# Shaping a minibinder against cyclohexadienyl dehydratase

Our target was cyclohexadienyl dehydratase from Pseudomonas aeruginosa. The site combined several strands with neighbouring helices, and offered nonpolar side chains alongside charged ones.

Here is the target sequence: QESRLDRILESGVLRVATTGDYKPFSYRTEEGGYAGFDVDMAQRLAESLGAKLVVVPTSWPNLMRDFADDRFDIAMSGISINLERQRQAYFSIPYLRDGKTPITLCSEEARFQTLEQIDQPGVTAIVNPGGTNEKFARANLKKARILVHPDNVTIFQQIVDGKADLMMTDAIEARLQSRLHPELCAVHPQQPFDFAEKAYLLPRDEAFKRYVDQWLHIAEQSGLLRQRMEHWLEYRWPTAHGK

And here is the starting minibinder, 68 residues long: MFLPVYDKDGRLLKVVDLDQEAFKSPDDAFKALLSLLNAYENGKVKFKDPDAVEILKAYVDKYEELRK

The two are predicted to dock like this:
């Protein structure tokens, strides 16, 4: 039986699904293209296969439908491993450990090191609604005030302006936003409060999974993964400031 | 068709979609891709594919005609 790896090698095309909505992993550019760490890694994976990259747009609600319809060979978009997805698909080995960590004013970094320190009367934690950040905050904060702020463009500015004390978000987002807002510091982003991992979503094809896993292992051991992630965290992302 | 675009140091900047569906109009496509070609000619970006410049010029010419 011909594997997906064999088909990609024969066709010379690697179809990579990405969402285009999650800095620093995947971002749809104004010119109708894509940028980000997972776009970078997708191009490198294609090159390792001697293949041309084809980007297949997807979205978070449509990801598993597009997978089931065989619209792509691999999805690379800052995708969290979870067992519900694992019931239908494979994941690569993980390439990023993540989890929830605070982002706050740099002057307040020592104040908000632990959940016990954060969950106090008089502390306001800001969240975007309807996602894992709100879920995490509501599960872990009983005394602190939770402020729901629906505008993701301005949410970090609320902390800068003193309208909230902190946000608990993915460590990678906290690291990125502290670069974009110099007043803000990510609090222990290497030791987040909980555990999550990012990996690539794959069909149930053993040969292709083994190839991707070996490729990732080489990229990890050579320092390439760290190098490229640092590049995309330092990348000049478009901001509301614009100037 | 997707065209990887690199900076002068060989780092990936973006992957550009050259097809008409990626753009609001042929005029927008022409302006965007001509700007990319000019960035290449001014040494601001590089391509790895040895055919990339001919391919990009062909798309620029296509959209110049379609925008008329």

Every structure and binding outcome here came from computation, and none from experiment.

Let's walk across the starting interface. On the binder's first strand, F2 lay against target V54 and V55, P4 met target Q43, and Y6 hydrogen-bonded to target E47. In the next loop, L12 covered target V39, D40 and Q43. On the second strand, V15 paired backbones with target Y34. Binder K14, K48 and D49 formed salt bridges with target E31, E47 and K52, respectively.

Each mutant was made from, and compared with, the best design so far, which I'll call the reference. Substitutions always name binder positions.

## 1. D17N

The D17N mutant's predicted grip on the target was far tighter than before. On the second strand, aspartate and asparagine alike only grazed target G32 and G33. Elsewhere, binder R11 gained contact with target R228, while binder L13 lost a backbone hydrogen bond to target Y235. Removing a negative charge not far from target E31 may have helped, but the contacts didn't explain so large a gain. D17N was carried forward.

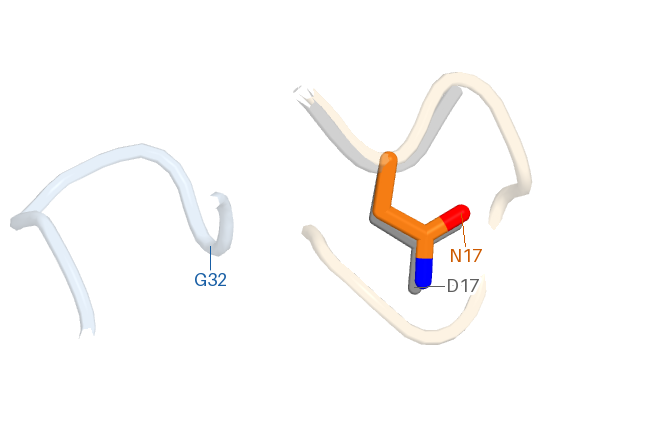
D17N beside target G32, with the old side chain in gray, the new one in orange and the target in blue. In every panel, a dashed line is a polar contact in that particular model; a bond that most other predictions lack is treated as absent in the text.

## 2. V15I

Relative to the reference, V15I made an equivalent predicted binder. Isoleucine kept the backbone hydrogen bond with target Y34 and the packing against V39, but lost target L53. Binder L13 regained its bond to target Y235 as some other contacts slipped. Both side chains are branched, nonpolar and comfortable in strands, which probably made the exchange easy. The reference kept valine.

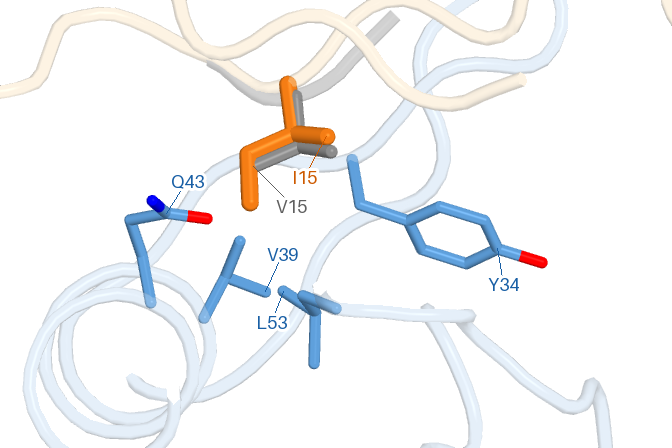
V15I among target Y34, V39, Q43 and L53.

## 3. Y6A

Modelling Y6A suggested much poorer binding. Tyrosine had reached from the first strand to hydrogen-bond with target E47, whereas alanine held no lasting contact. Contacts gained elsewhere, including binder L12 against target W232, didn't compensate. I'd infer that this position needed the reach and polar tip that a methyl group lacks. Y6 stayed.

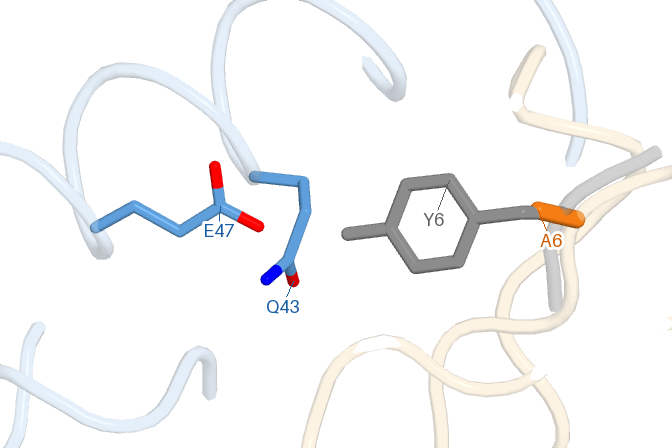
Y6A with target Q43 and E47.

## 4. K14Y

With K14Y, predicted binding was slightly enhanced. This second-strand position traded a salt bridge with target E31 for packing against target A35. Binder L13 recovered its bond to target Y235, while binder L12, A22 and F23 each lost a contact. Exposed salt bridges compete with water, so a ring laid on the surface may have been worth a little more. The reference became D17N/K14Y.

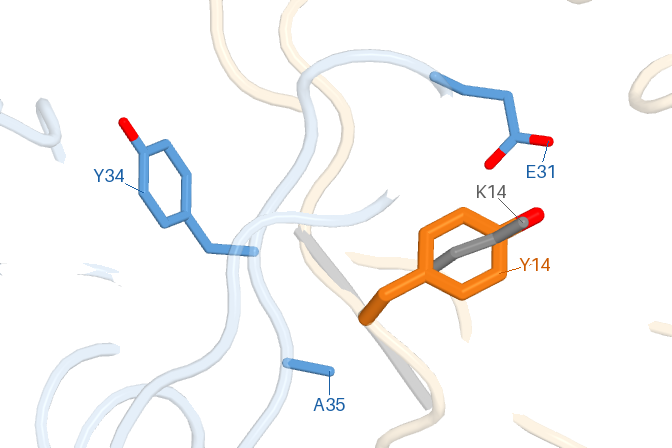
K14Y alongside target E31, Y34 and A35.

## 5. F2N

The F2N mutant showed sharply reduced binding in the prediction. Phenylalanine had covered target V54 and V55, and with asparagine the binder could not be placed reliably. A small polar amide was presumably a poor partner for two valines. We stayed with the reference.

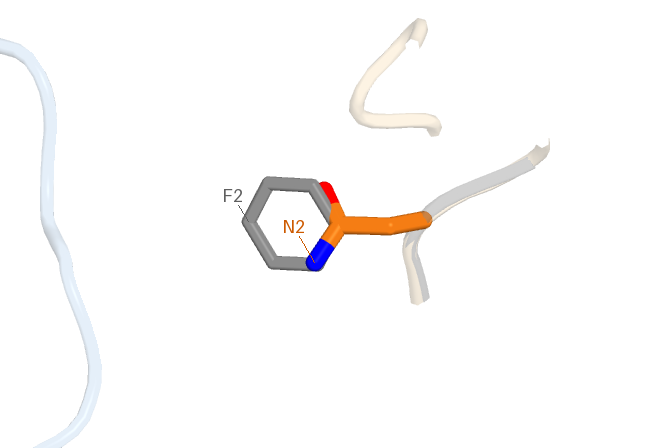
F2N, with the old binder laid onto the new pose.

## 6. L12E

In the L12E mutant, the modelled interaction was greatly weakened. The loop leucine had rested on target V39 and D40, and glutamate left no trustworthy arrangement to inspect. In the original pose it would have put a negative charge beside a nonpolar valine and an acidic aspartate, a likely mismatch with both. Leucine remained.

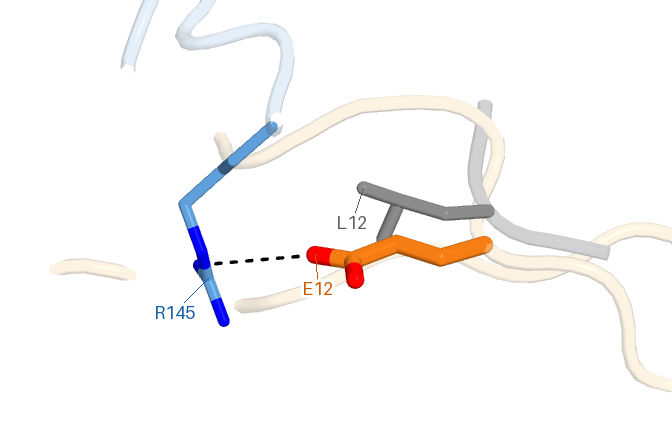
L12E and target R145, with the old binder superimposed on the new pose.

## 7. F2A

F2A was predicted to hold the target far more loosely. The ring that had met target V54 and V55 was gone, and the binder's position became uncertain. Since alanine is nonpolar, asparagine's polarity was probably not the whole story: lost contact surface could account for both results. The substitution was dropped.

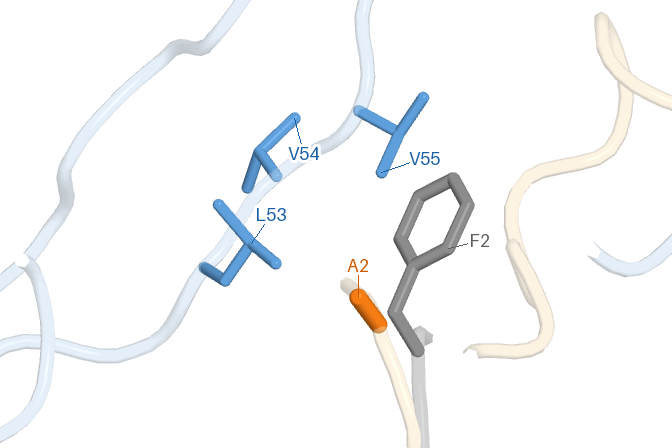
F2A near target L53, V54 and V55.

## 8. F2V

Compared with the reference, F2V made a much poorer predicted binder. Again, no dependable complex emerged. Valine is hydrophobic and suits a strand, but apparently those qualities alone couldn't replace the fit of phenylalanine against target V54 and V55. The reference kept F2.

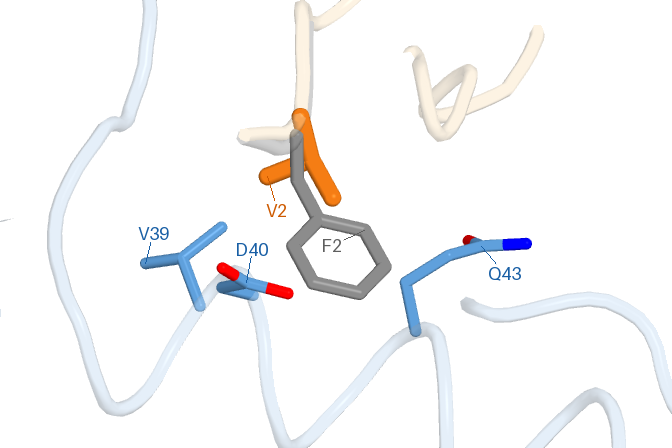
F2V with target V39, D40 and Q43, the old binder overlaid on the new pose.

## 9. L12N

The calculation for L12N pointed to far poorer binding. Leucine's packing on target V39 and D40 gave way to a model too uncertain to read. Asparagine is neutral, so charge repulsion couldn't explain both this result and glutamate's. Their shared problem was more likely the loss of a hydrophobic side chain. L12N was set aside.

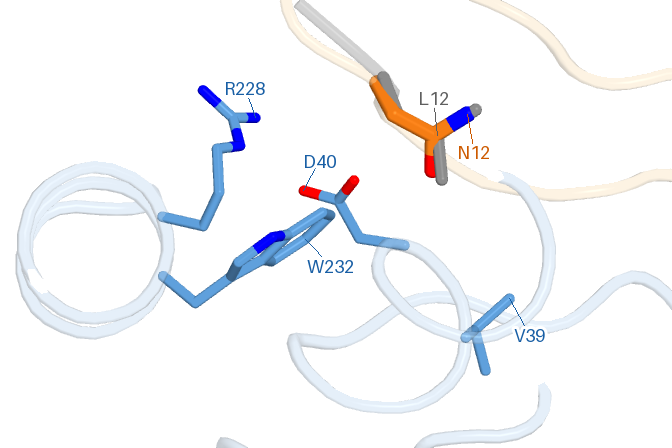
L12N among target V39, D40, R228 and W232.

## 10. Y14F

For Y14F, computed binding was diminished. Tyrosine had packed against target A35, while phenylalanine only brushed target Y34 and A35. The two differ by a hydroxyl, which may have helped seat the ring or suited a partly exposed position, although no hydrogen bond to the target was seen for it. Y14 was retained.

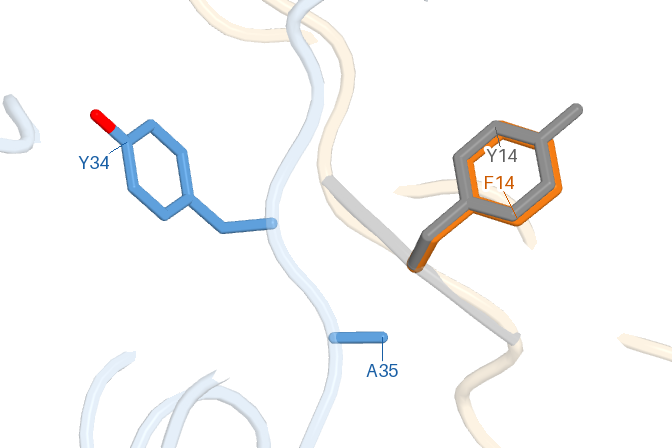
Y14F beside target Y34 and A35.

## 11. V15Y

The V15Y mutant showed a large drop in predicted binding. Valine had tucked against target V39 and L53 while its backbone bonded to target Y34. With tyrosine, the binder found no convincing placement. Given that isoleucine was tolerated, I suspect there was room for one more carbon but too little for an aromatic ring. Valine stayed.

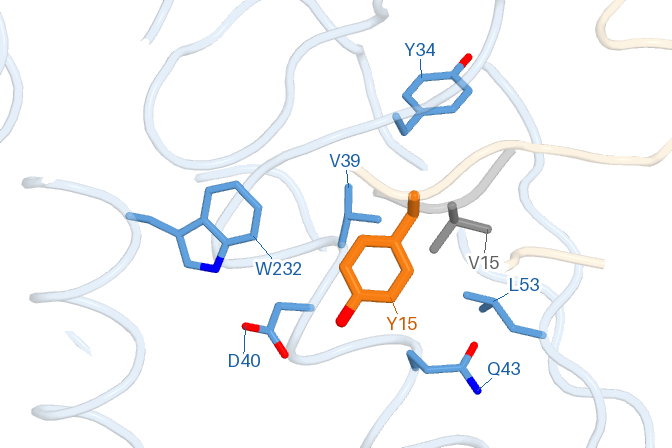
V15Y with target Y34, V39, D40, Q43, L53 and W232.

## 12. L13K

In the L13K mutant, the predicted interaction was preserved. This second-strand position lost its backbone hydrogen bond to target Y235, and lysine merely skimmed target A35, W232 and Y235. Meanwhile, binder A22 gained a backbone hydrogen bond to target R228's distant counterpart on the strands, R28, and binder K48 packed against target E47. Those changes may have balanced out, and the reference was unchanged.

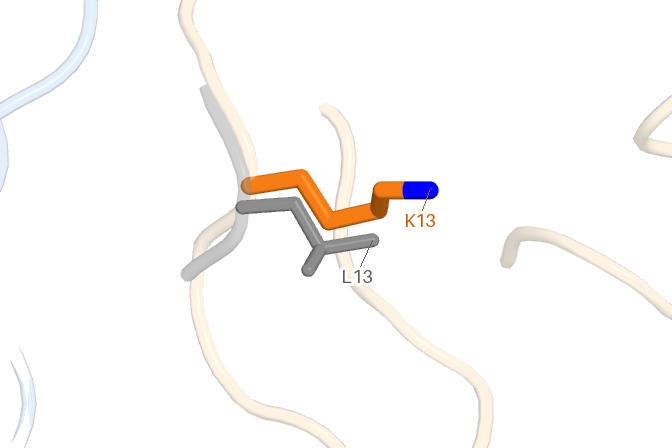
L13K, with no target residue near enough to draw.

## 13. L12F

The L12F mutant's modelled grip was tighter than before. Phenylalanine kept leucine's contacts with target V39 and D40 and also reached target Q43 and W232. Binder V15 shifted its packing from target L53 to Y34, and binder L13 lost its bond to target Y235. Where both polar replacements had fared badly, a larger hydrophobic group seemed to fill the space between the target's helices more completely. The reference became D17N/K14Y/L12F.

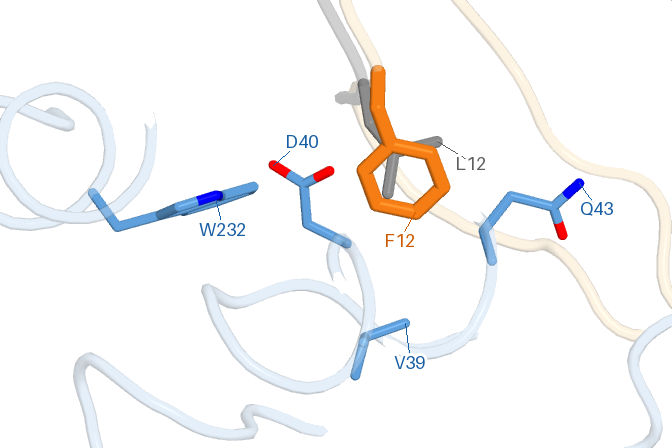
L12F among target V39, D40, Q43 and W232.

## 14. A22G

Against that reference, A22G gave an equivalent binder in the calculation. The loop alanine had touched target G32, whereas glycine made only glancing contact with target R28, E31 and G32. Binder F2 picked up target Y34, and binder F23 met target E31. The methyl group appeared dispensable, but removing it brought no advantage, so A22 remained.

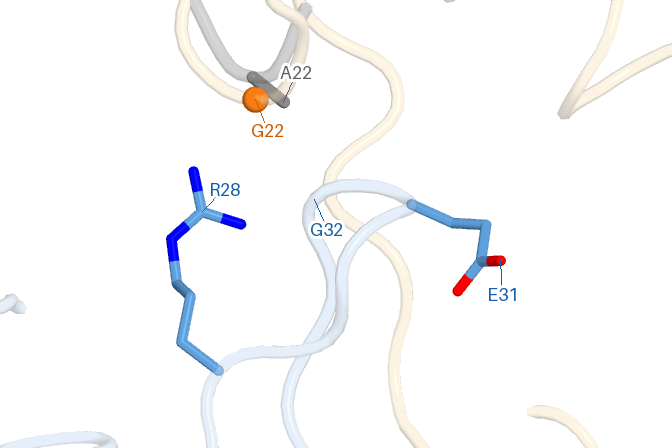
A22G near target R28, E31 and G32.

## 15. L13W

Modelling L13W suggested unchanged binding. Leucine had by now only faint contact with target A35 and W232. Tryptophan both packed against and hydrogen-bonded to target Y235, and binder F12 gained a backbone hydrogen bond to target R228. Notice that added contacts didn't guarantee a better result; perhaps these were too exposed to contribute much. L13W wasn't carried forward.

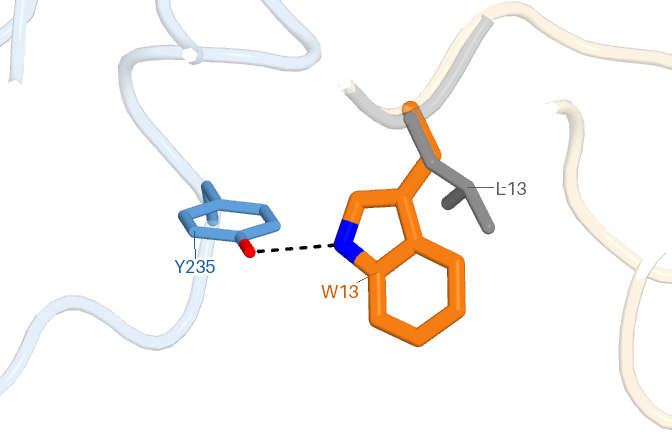
L13W beside target Y235.

## 16. L13V

With L13V, expected binding was preserved. Like leucine, valine just brushed target A35 and W232, and it also grazed target Y235. Binder F2 and F23 gained some packing, while binder R11 came close to the like charge of target R228. With lysine, tryptophan and valine all tolerated, the side chain at position 13 seemed to matter little. Leucine stayed.

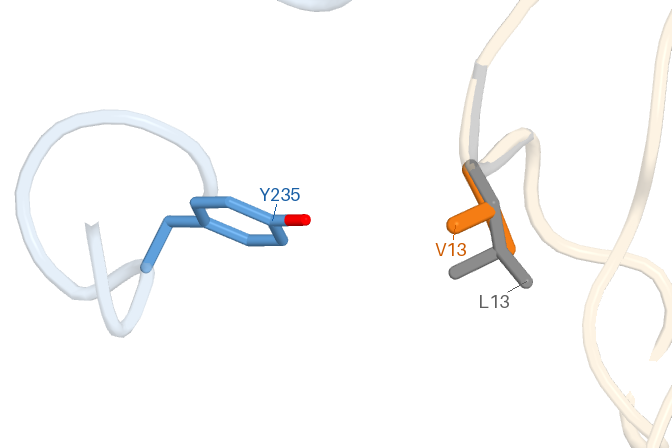
L13V with target Y235.

## 17. R11D

The R11D mutant showed slightly improved predicted binding. In the reference, this loop arginine had no stable partner on the target, whereas aspartate formed a salt bridge with target R228. Reversing the charge plausibly turned a possible repulsion into an attraction, with surrounding water limiting the benefit. R11D joined the reference.

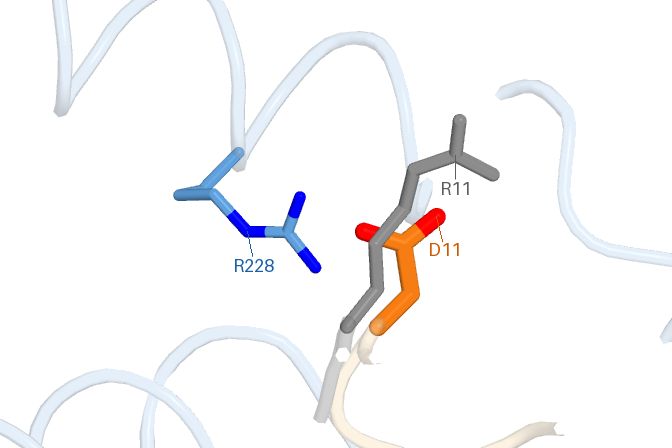
R11D next to target R228.

## 18. F2P

In the F2P mutant, the computed interaction was slightly weakened. Proline packed against target K52 and L53 in place of V54 and V55. Binder D11 gained contact with target H231 and binder Y14 with target T29 and E31, while binder F12 lost target W232. Why was this so much milder than asparagine, alanine or valine? Possibly proline's rigid ring supported an alternative fit that those residues couldn't. F2 was kept.

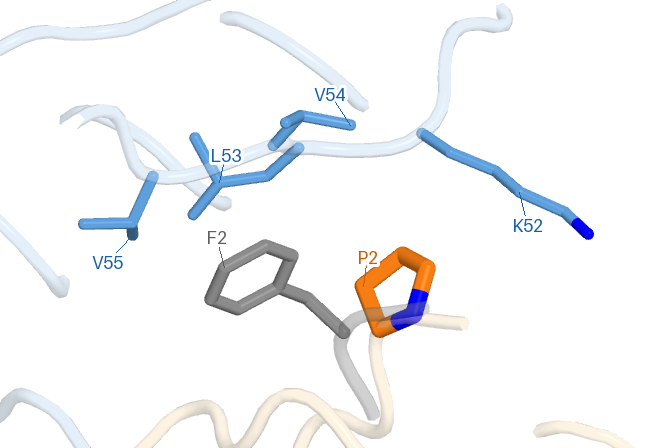
F2P alongside target K52, L53, V54 and V55.

## 19. P50E

The P50E mutant's predicted grip was no tighter or looser than before. Neither residue at this loop position kept in contact with the target. Elsewhere, binder A32 met target E31, while the salt bridges from binder D11 to target R228 and binder K48 to target E47 disappeared. The contacts didn't explain why those losses cost so little. The reference stood.

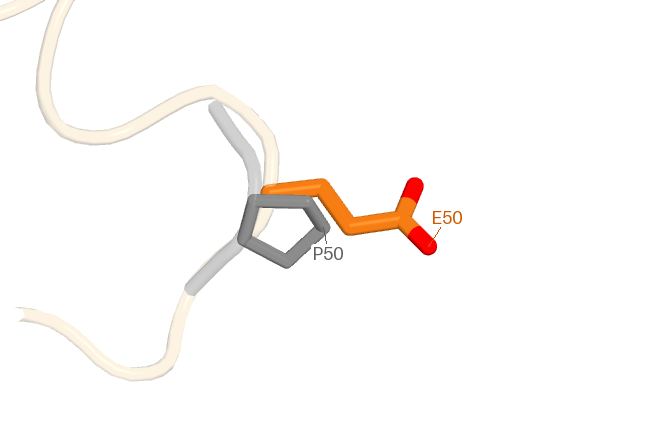
P50E, with no target residue close enough to show.

## What the predictions favored

The best design overall was R11D/L12F/K14Y/D17N. It was predicted to bind far better than the start, and its interface was modelled with confidence.

Here is its sequence: MFLPVYDKDGDFLYVVNLDQEAFKSPDDAFKALLSLLNAYENGKVKFKDPDAVEILKAYVDKYEELRK

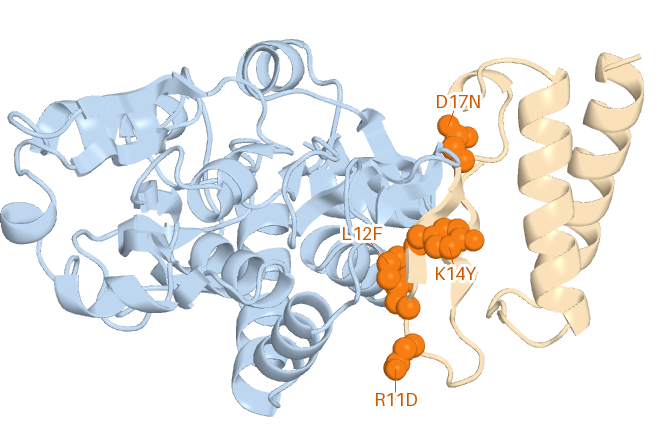
The whole final complex, with the target in pale blue, the binder in pale orange and the side chains that differ from the start as orange spheres.

So what did this target want? The predictions favored hydrophobic contacts at binder positions 2, 12 and 15, backed by the hydrogen bond from binder Y6 to target E47. That meant phenylalanine at 2 against target V54 and V55, and phenylalanine at 12 across target V39, D40, Q43 and W232. At 15, where the backbone paired with target Y34, valine or isoleucine served.

Around that core, the predictions strongly preferred asparagine to aspartate at binder position 17, for reasons the contacts left open. They mildly favored tyrosine over lysine at 14, against target A35, and aspartate over arginine at 11, facing target R228. Binder positions 13, 22 and 50 tolerated the substitutions tried without benefiting.

As for what to avoid, predicted binding fell a little with proline at 2 and plainly with phenylalanine at 14. It fell heavily with asparagine, alanine or valine at 2, alanine at 6, a polar or acidic side chain at 12, or a bulky tyrosine at 15.